# Minibinder designs against a phage protein from Erwinia tracheiphila

Target: MPAKLLMKEILQVTPDSKAELVIWEVDPAVKTSNHKYKYRLAYIVSNTCVVRYDNEAGKGDHKHIGDTEVKTIFTTVQQLLKDFWTDVKIFQR

Starting binder: DEAAQRALFREVVDWLKENSGLPESQVRLLDRMKALDSPEIRRKFYYFMMIMSTGDPEATEAYFQEVLADVEAEERRQQ

In silico complex, binder last:
Amino acid sequence: MPAKLLMKEILQVTPDSKAELVIWEVDPAVKTSNHKYKYRLAYIVSNTCVVRYDNEAGKGDHKHIGDTEVKTIFTTVQQLLKDFWTDVKIFQR
Amino acid sequence: DEAAQRALFREVVDWLKENSGLPESQVRLLDRMKALDSPEIRRKFYYFMMIMSTGDPEATEAYFQEVLADVEAEERRQQ
Repeated sequence: MPAKLLMKEILQVTPDSKAELVIWEVDPAVKTSNHKYKYRLAYIVSNTCVVRYDNEAGKGDHKHIGDTEVKTIFTTVQQLLKDFWTDVKIFQR
Repeated sequence: DEAAQRALFREVVDWLKENSGLPESQVRLLDRMKALDSPEIRRKFYYFMMIMSTGDPEATEAYFQEVLADVEAEERRQQ
């Protein structure tokens, strides 16, 4: 079984914004990551993705804040979620 | 995979309990949510985690009361 769905949620944050959270456990690991997860966490405001954490694009673990791309360090799913919400909160300010 | 989703949910709940210094009432609610462990309850938990992360105590308390009511209703459905 090459992939296990661990989380797939769509959360309404405001009337005009939502978060989409998808996390898979994969075997073999994503080529550019040294852990067993494949994920995409996205915060979308009026159809524009303004915060995204992912490791799907062959770039390893990274995030996008608006037009800025930054490399990230993966530790746990719990920390990934906390970091994502931290950026969402900062963006909303 | 439902079993994997349940396993992750329980791990994140336990992590939150250990790392957030929650009031006893919220700890008890999280234990009740972990026991119910339905797809809808897991979604409500991740939403609660989001609200807690905003740092707004009034929003967190308001959502806590909403989740408490929803958990009570779900417990009745599962009886």

Every structure and outcome here reflects a computed view of the interface, and none was measured in a lab.

## Binder helix 1

It seemed that p.Val12Thr with p.Ala69Lys left predicted affinity for the target higher. In binder helix 1, Val12 had rested against target Gln78 and Leu81. Threonine lost Leu81 but added a hydrogen bond to Gln78, a plausible benefit of placing a hydroxyl beside an amide. Position 69, in helix 4, had no lasting target contact either way, though its contribution was not tested separately. This mutant became the baseline.

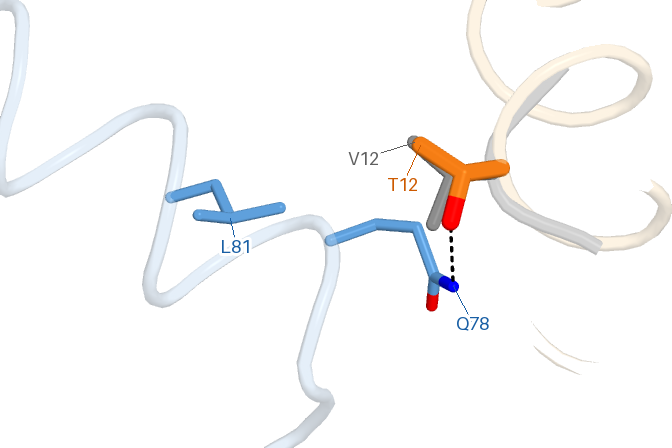
The p.Val12Thr site beside target Gln78 and Leu81, with the old side chain gray, the new one orange and target residues blue. Only one of the repeated predictions is pictured each time, with dashes for its possible hydrogen bonds; the text follows the consensus of the predictions, so the two can differ.

When the binder underwent p.Leu8Gln, p.Glu11Tyr and p.Thr54Tyr, its complex was predicted to form far less readily. Binder Leu8 had nestled among target Leu6, Met7 and Val77, a hydrophobic patch probably ill suited to glutamine. The binder moved to a different pose, with Gln8 beside target Lys4 and Leu5. Binder Tyr11 hydrogen-bonded to target Glu25, and binder Tyr54 to target Lys89 through the backbone, but these new bonds did not rescue the mutant.

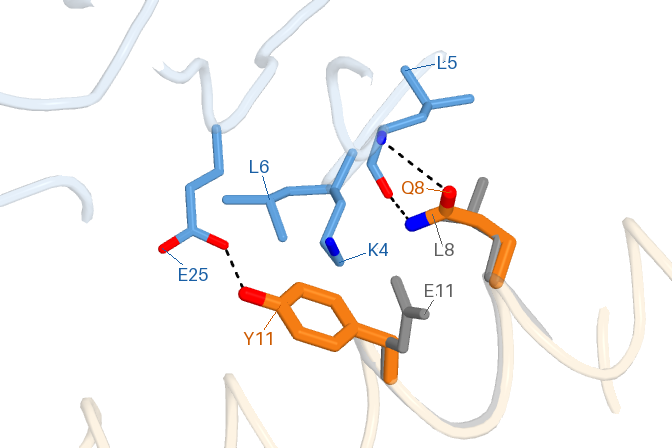
The p.Leu8Gln and p.Glu11Tyr sites with target Lys4, Leu5, Leu6 and Glu25, the old binder laid onto the new pose.

## Helix 3 and its partners in helix 1

Placed in the baseline, p.Asp1Ile, p.Trp15Thr, p.Tyr47His and p.Met50Phe appeared unfavorable to predicted binding. Binder Trp15 had spanned target Gln78 and Lys82, whereas the smaller threonine reached only Gln78. Binder Ile1 gave up target Lys4, and binder His47 only grazed target Leu11 and Gln12, which tyrosine had engaged. Binder Phe50 extended to target Val88 and Gln92, but nearby Ser53 and Thr54 lost their hold on target Trp85 and Val88, perhaps displaced by the ring.

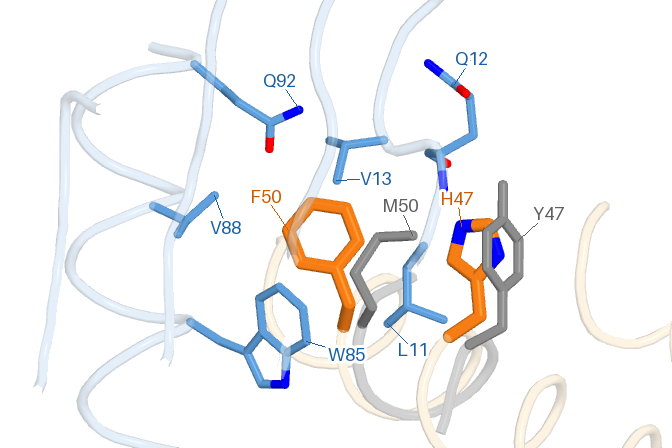
The p.Met50Phe and p.Tyr47His sites with target Leu11, Gln12, Val13, Trp85, Val88 and Gln92.

The binder was changed by p.Asp1Glu, p.Arg43Tyr, p.Tyr46Met and p.Met49Val, and what followed was a large impairment of modelled binding. The complex could not be placed reliably, so no new contacts could be read. Along binder helix 3, Arg43 had met target Glu9, Tyr46 had covered target Met7 and Glu9, and Met49 had reached target Leu81. Losing a positive charge near the glutamate, a broad ring and a long hydrophobic side chain together may have left too little to position the helix.

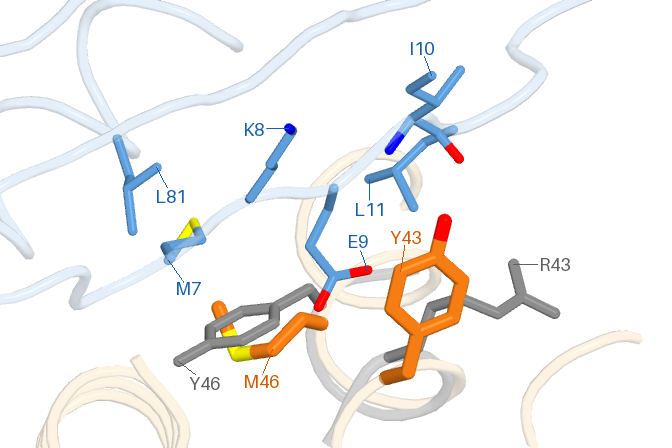
The p.Arg43Tyr and p.Tyr46Met sites near target Met7, Glu9 and Leu11, with the mutant laid onto the earlier pose.

In the model, p.Ser20Gln, p.Tyr47Ser and p.Met49Phe appeared to leave the binder better at binding the target. Binder Met49 had touched only target Leu81, while phenylalanine lay against Leu81, Lys82 and Trp85, a largely nonpolar surface well suited to an aromatic ring. Binder Thr54 also gained contact with Trp85, and Gln20, in a binder loop, brushed Lys82. Serine at binder position 47 gave up the hydrogen bond to the target Gln12 backbone and most contact with Leu11, so these were evidently dispensable here. All three substitutions entered the baseline.

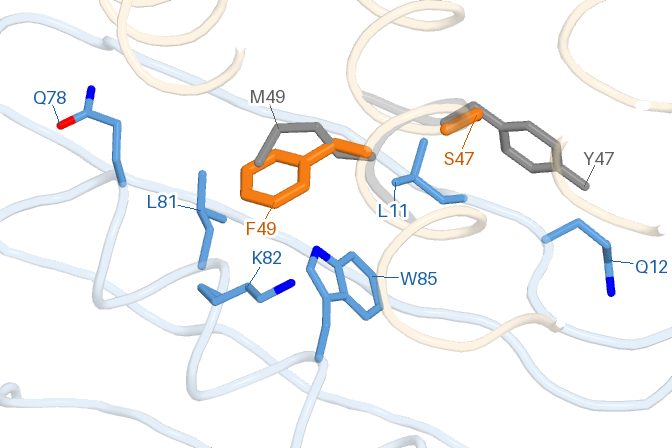
The p.Met49Phe and p.Tyr47Ser sites with target Leu11, Gln12, Leu81, Lys82 and Trp85.

After p.Asp1Glu, p.Glu11Thr, p.Thr12Arg and p.Phe49Tyr, predicted binding was far worse than that of the baseline. The pose changed: binder Arg12 left target Gln78 for a salt bridge with target Glu9, and binder Tyr49 sat on target Met7 and Glu9, away from the target helix. A long, charged side chain at 12 or an added hydroxyl at 49 may have fitted the original site poorly. Binder positions 1 and 11 made little or no contact in either pose.

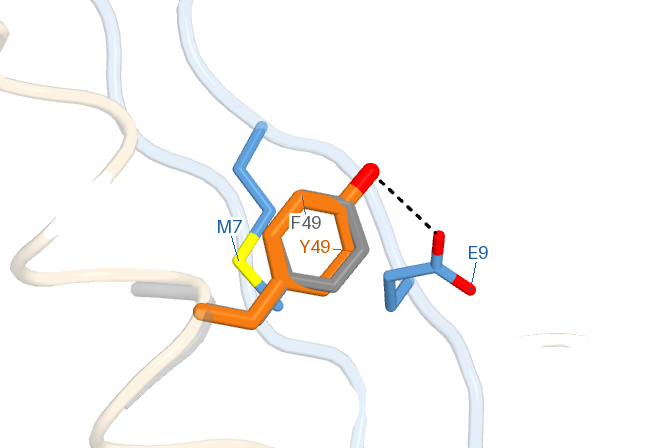
The p.Phe49Tyr site with target Met7 and Glu9, the old binder laid onto the new pose.

## The region facing target Trp85

It seemed that p.Ala4Ile, p.Met50Pro and p.Gly55Asp left predicted affinity much lower. Binder Met50 had bridged target Leu11, Val13 and Trp85, and proline kept only Trp85. Proline lacks a backbone NH and may have distorted helix 3, which would fit binder Ser53 and Thr54 both coming away from Trp85. Binder Asp55, like the glycine before it, only skimmed target Lys89 despite its opposite charge. Binder Ile4 added contact with target Leu6, without saving the mutant.

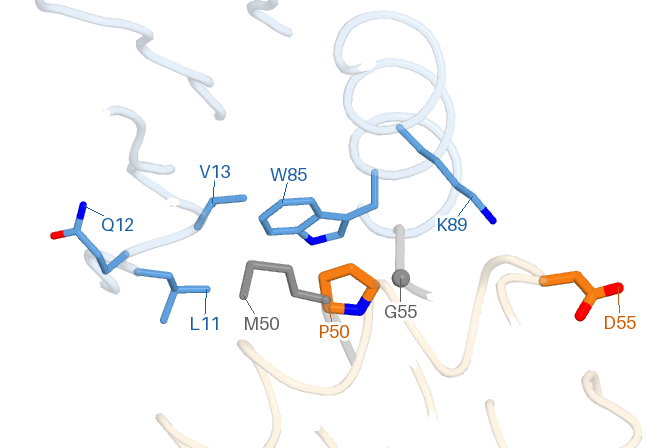
The p.Met50Pro and p.Gly55Asp sites with target Leu11, Val13, Trp85 and Lys89.

With p.Thr12Asp, p.Trp15Asn and p.Met50Arg, the complex was expected to form far less readily. No dependable pose emerged. The substitutions replaced both binder side chains that held target Gln78 and put a charge where methionine had met target Leu11, Val13 and Trp85. Exchanging so much nonpolar surface for groups that prefer water was a likely cause.

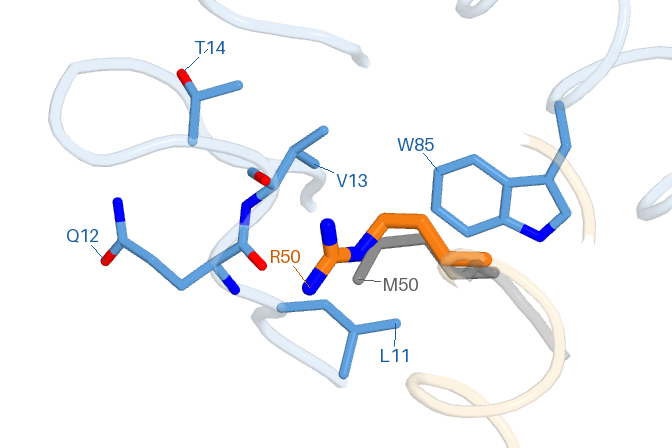
The p.Met50Arg site near target Leu11, Val13 and Trp85, with the mutant laid onto the earlier pose.

The pair p.Met50Ala and p.Gly55Gln seemed unfavorable to computed binding when placed in the baseline. Binder Ala50 retained target Trp85 but was too short for Leu11 and Val13. Binder Gln55 lost glycine's faint contact with target Lys89, and the adjacent Thr54 let go of target Trp85 and Val88. Either the reduced packing or the loss of a flexible loop glycine could have been responsible.

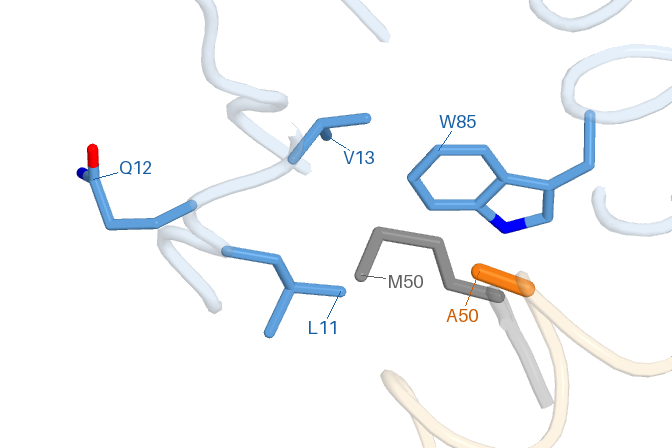
The p.Met50Ala site with target Leu11, Gln12, Val13 and Trp85.

## Along the length of helix 3

The binder received p.Glu11Ser, p.Tyr46Lys and p.Ser53Ile, and the predicted result was a severe impairment of binding. Binder Lys46 scarcely reached target Glu9 and left Met7 uncovered, suggesting that a complementary charge could not replace the tyrosine ring. There were gains: binder Ser11 hydrogen-bonded to target Gln78, binder Gln5 bonded to the backbone of target Leu5 and Leu6, and binder Ile53 added target Leu81. However, binder Leu8, Arg43 and Phe49 lost target Val77, Glu9 and Lys82, respectively.

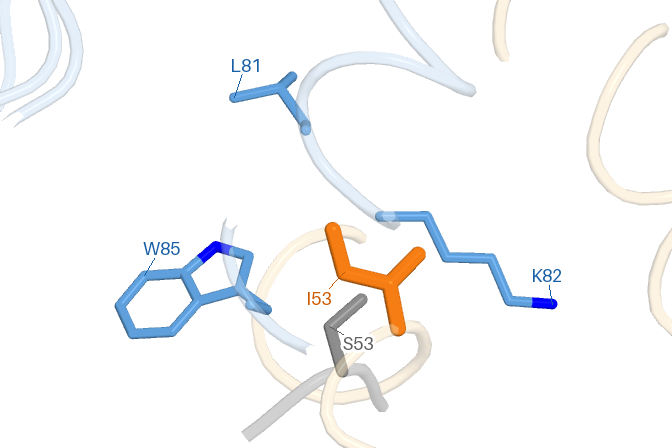
The p.Ser53Ile site with target Leu81, Lys82 and Trp85, the old binder laid onto the new pose.

In the model, p.Glu11Asp, p.Arg43Tyr and p.Tyr46His left the binder much worse at binding the target. The prediction did not settle on a trustworthy pose. Binder Glu11 had been marginal to the interface, so suspicion fell on the two binder positions facing target Glu9. Histidine is smaller and more polar than tyrosine and probably covered target Met7 less well.

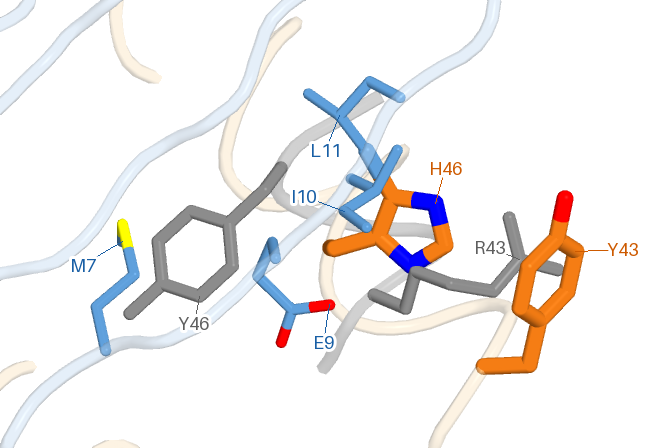
The p.Tyr46His and p.Arg43Tyr sites with target Met7, Glu9, Ile10 and Leu11.

Predicted binding after p.Arg43Tyr and p.Met50Tyr was worse than that of the baseline. Binder Tyr43 lay on target Leu11 and abandoned Glu9. Binder Tyr50 hydrogen-bonded to target Gln92 but lost Leu11, while binder Thr54 traded its packing on target Trp85 and Val88 for a backbone hydrogen bond with Lys89. The milder loss here suggested that p.Arg43Tyr alone did not account for the earlier loss of pose, when binder Tyr46 had also been replaced.

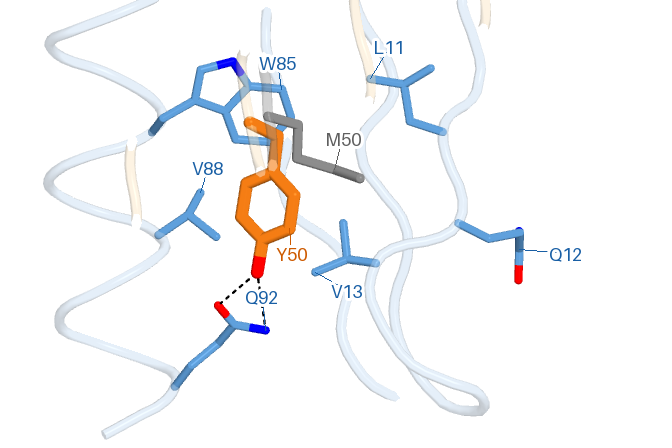
The p.Met50Tyr site with target Leu11, Val13, Trp85, Val88 and Gln92.

It seemed that p.Met50Ala, p.Ser53Val, p.Thr60Val and p.Phe64Ala left modelled affinity higher. Binder Ala50 again touched only target Trp85. Binder position 53 shifted from Trp85 to target Lys82, whose aliphatic stem suits valine, while binder Phe49 released that lysine. Binder Thr54 lost target Val88, gained a backbone hydrogen bond with Lys89 and this time kept Trp85. Binder positions 60 and 64, in helix 4, stayed off the target but may have altered the binder's own packing. Since p.Met50Ala had also appeared in a weaker mutant, its effect probably depended on the accompanying substitutions, and the contacts did not fully explain the gain. All four were carried into the baseline.

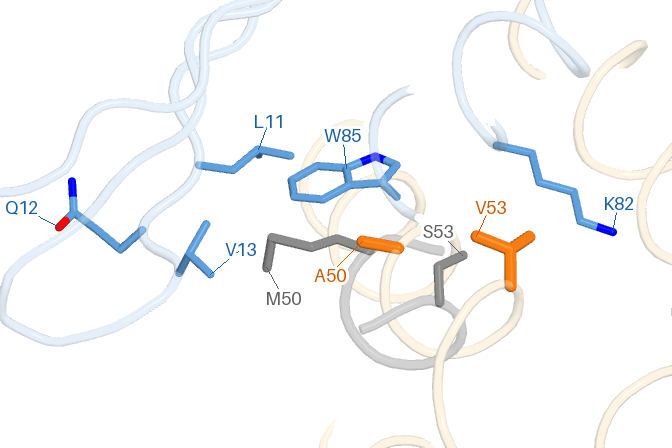
The p.Met50Ala and p.Ser53Val sites with target Leu11, Val13, Lys82 and Trp85.

## Outer positions and the strand-facing surface

When the binder underwent p.Glu74Asp and p.Gln78Asn, its complex was predicted to form about as readily as before. Both conservative substitutions lay in binder helix 4, clear of the target. Elsewhere, binder Phe49 regained target Lys82, binder Val53 moved to target Trp85 and Thr86, and the Thr54 hydrogen bond disappeared, with no apparent net effect. The baseline was kept.

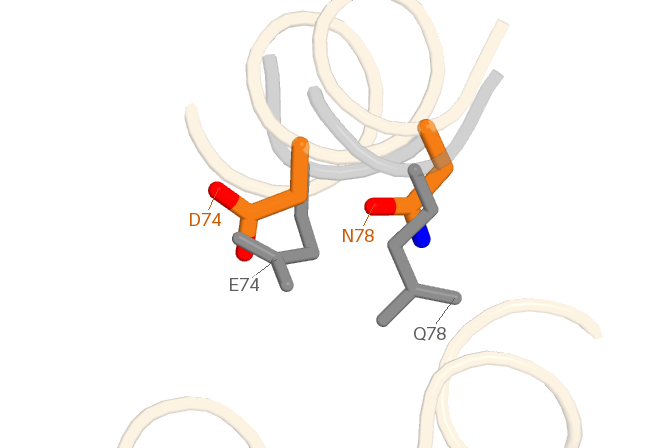
The binder's p.Glu74Asp and p.Gln78Asn sites, with no target residue near enough to draw.

Placed in the baseline, p.Pro23Thr, p.Arg28Ala and p.Met52Val seemed inconsequential for predicted binding. These binder positions, in a loop, helix 2 and helix 3 respectively, had no persistent target contact before or after, which probably explained the tolerance. They were not carried forward.

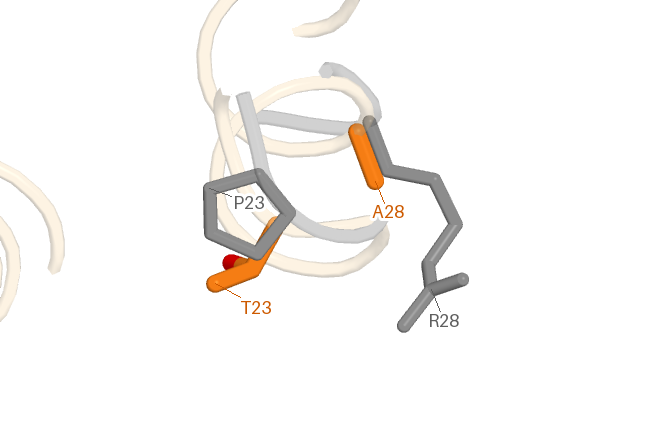
The binder's p.Pro23Thr and p.Arg28Ala sites, with no target residue close enough to show.

The binder was changed by p.Leu8Phe, p.Arg43His and p.Ala50Gly, with essentially no net effect on computed binding. Binder Phe8 preserved the hydrophobic contacts with target Leu6, Met7 and Val77 and added Ile23. Binder His43 kept target Glu9 and Leu11 and hydrogen-bonded to the glutamate, while binder Gly50 nearly lost target Trp85. Gains and losses may have cancelled, and the baseline stood.

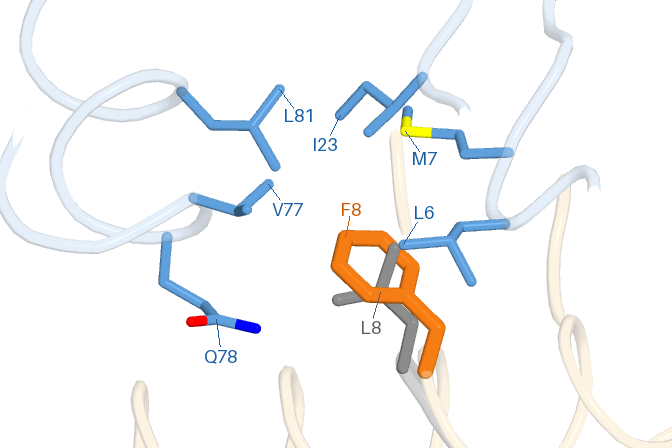
The p.Leu8Phe site with target Leu6, Met7, Ile23 and Val77.

## The resulting interface

The best design overall carried p.Val12Thr, p.Ser20Gln, p.Tyr47Ser, p.Met49Phe, p.Met50Ala, p.Ser53Val, p.Thr60Val, p.Phe64Ala and p.Ala69Lys. It was predicted to bind far better than the starting binder, with a confidently modelled interface.

Final binder: DEAAQRALFRETVDWLKENQGLPESQVRLLDRMKALDSPEIRRKFYSFFAIMVTGDPEAVEAYAQEVLKDVEAEERRQQ

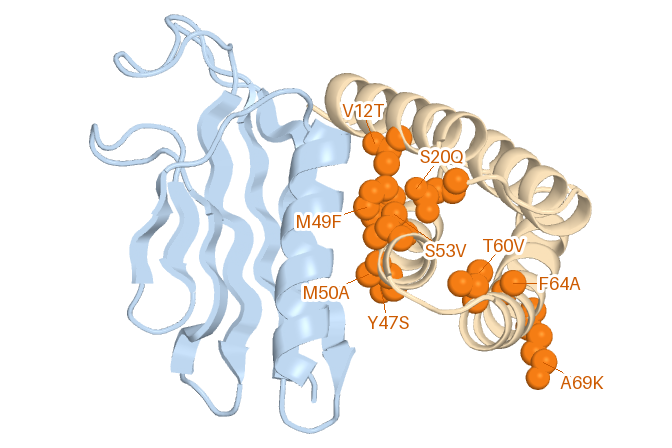
The whole final complex, with the target pale blue, the binder pale orange and side chains that differ from the start as orange spheres.

## What the target wants

Substitutions always came in groups, so preferences at single positions remained inferences. In binder helix 1, the predictions favored a hydrophobic leucine or phenylalanine at 8 against target Leu6, Met7 and Val77, a small hydrogen-bonding threonine at 12 for target Gln78, and a broad tryptophan at 15 across target Gln78 and Lys82. Binder Asp1, Ala4 and Gln5 completed this side against target Lys4 to Leu6.

In binder helix 3, they favored arginine or histidine at 43 beside target Glu9, tyrosine at 46 over target Met7 and Glu9, and phenylalanine at 49 against target Leu81 and Trp85. Binder Ala50 worked in combination with Val53, while Thr54 held target Trp85 and Lys89.

The predictions disfavored mutants that replaced binder Trp15, Tyr46 or Gly55, or that put glutamine at 8, a charge at 12, tyrosine at 43, or proline, arginine or an aromatic ring at 50. New hydrogen bonds and salt bridges did not help predicted binding when the hydrophobic packing that held the pose was lost.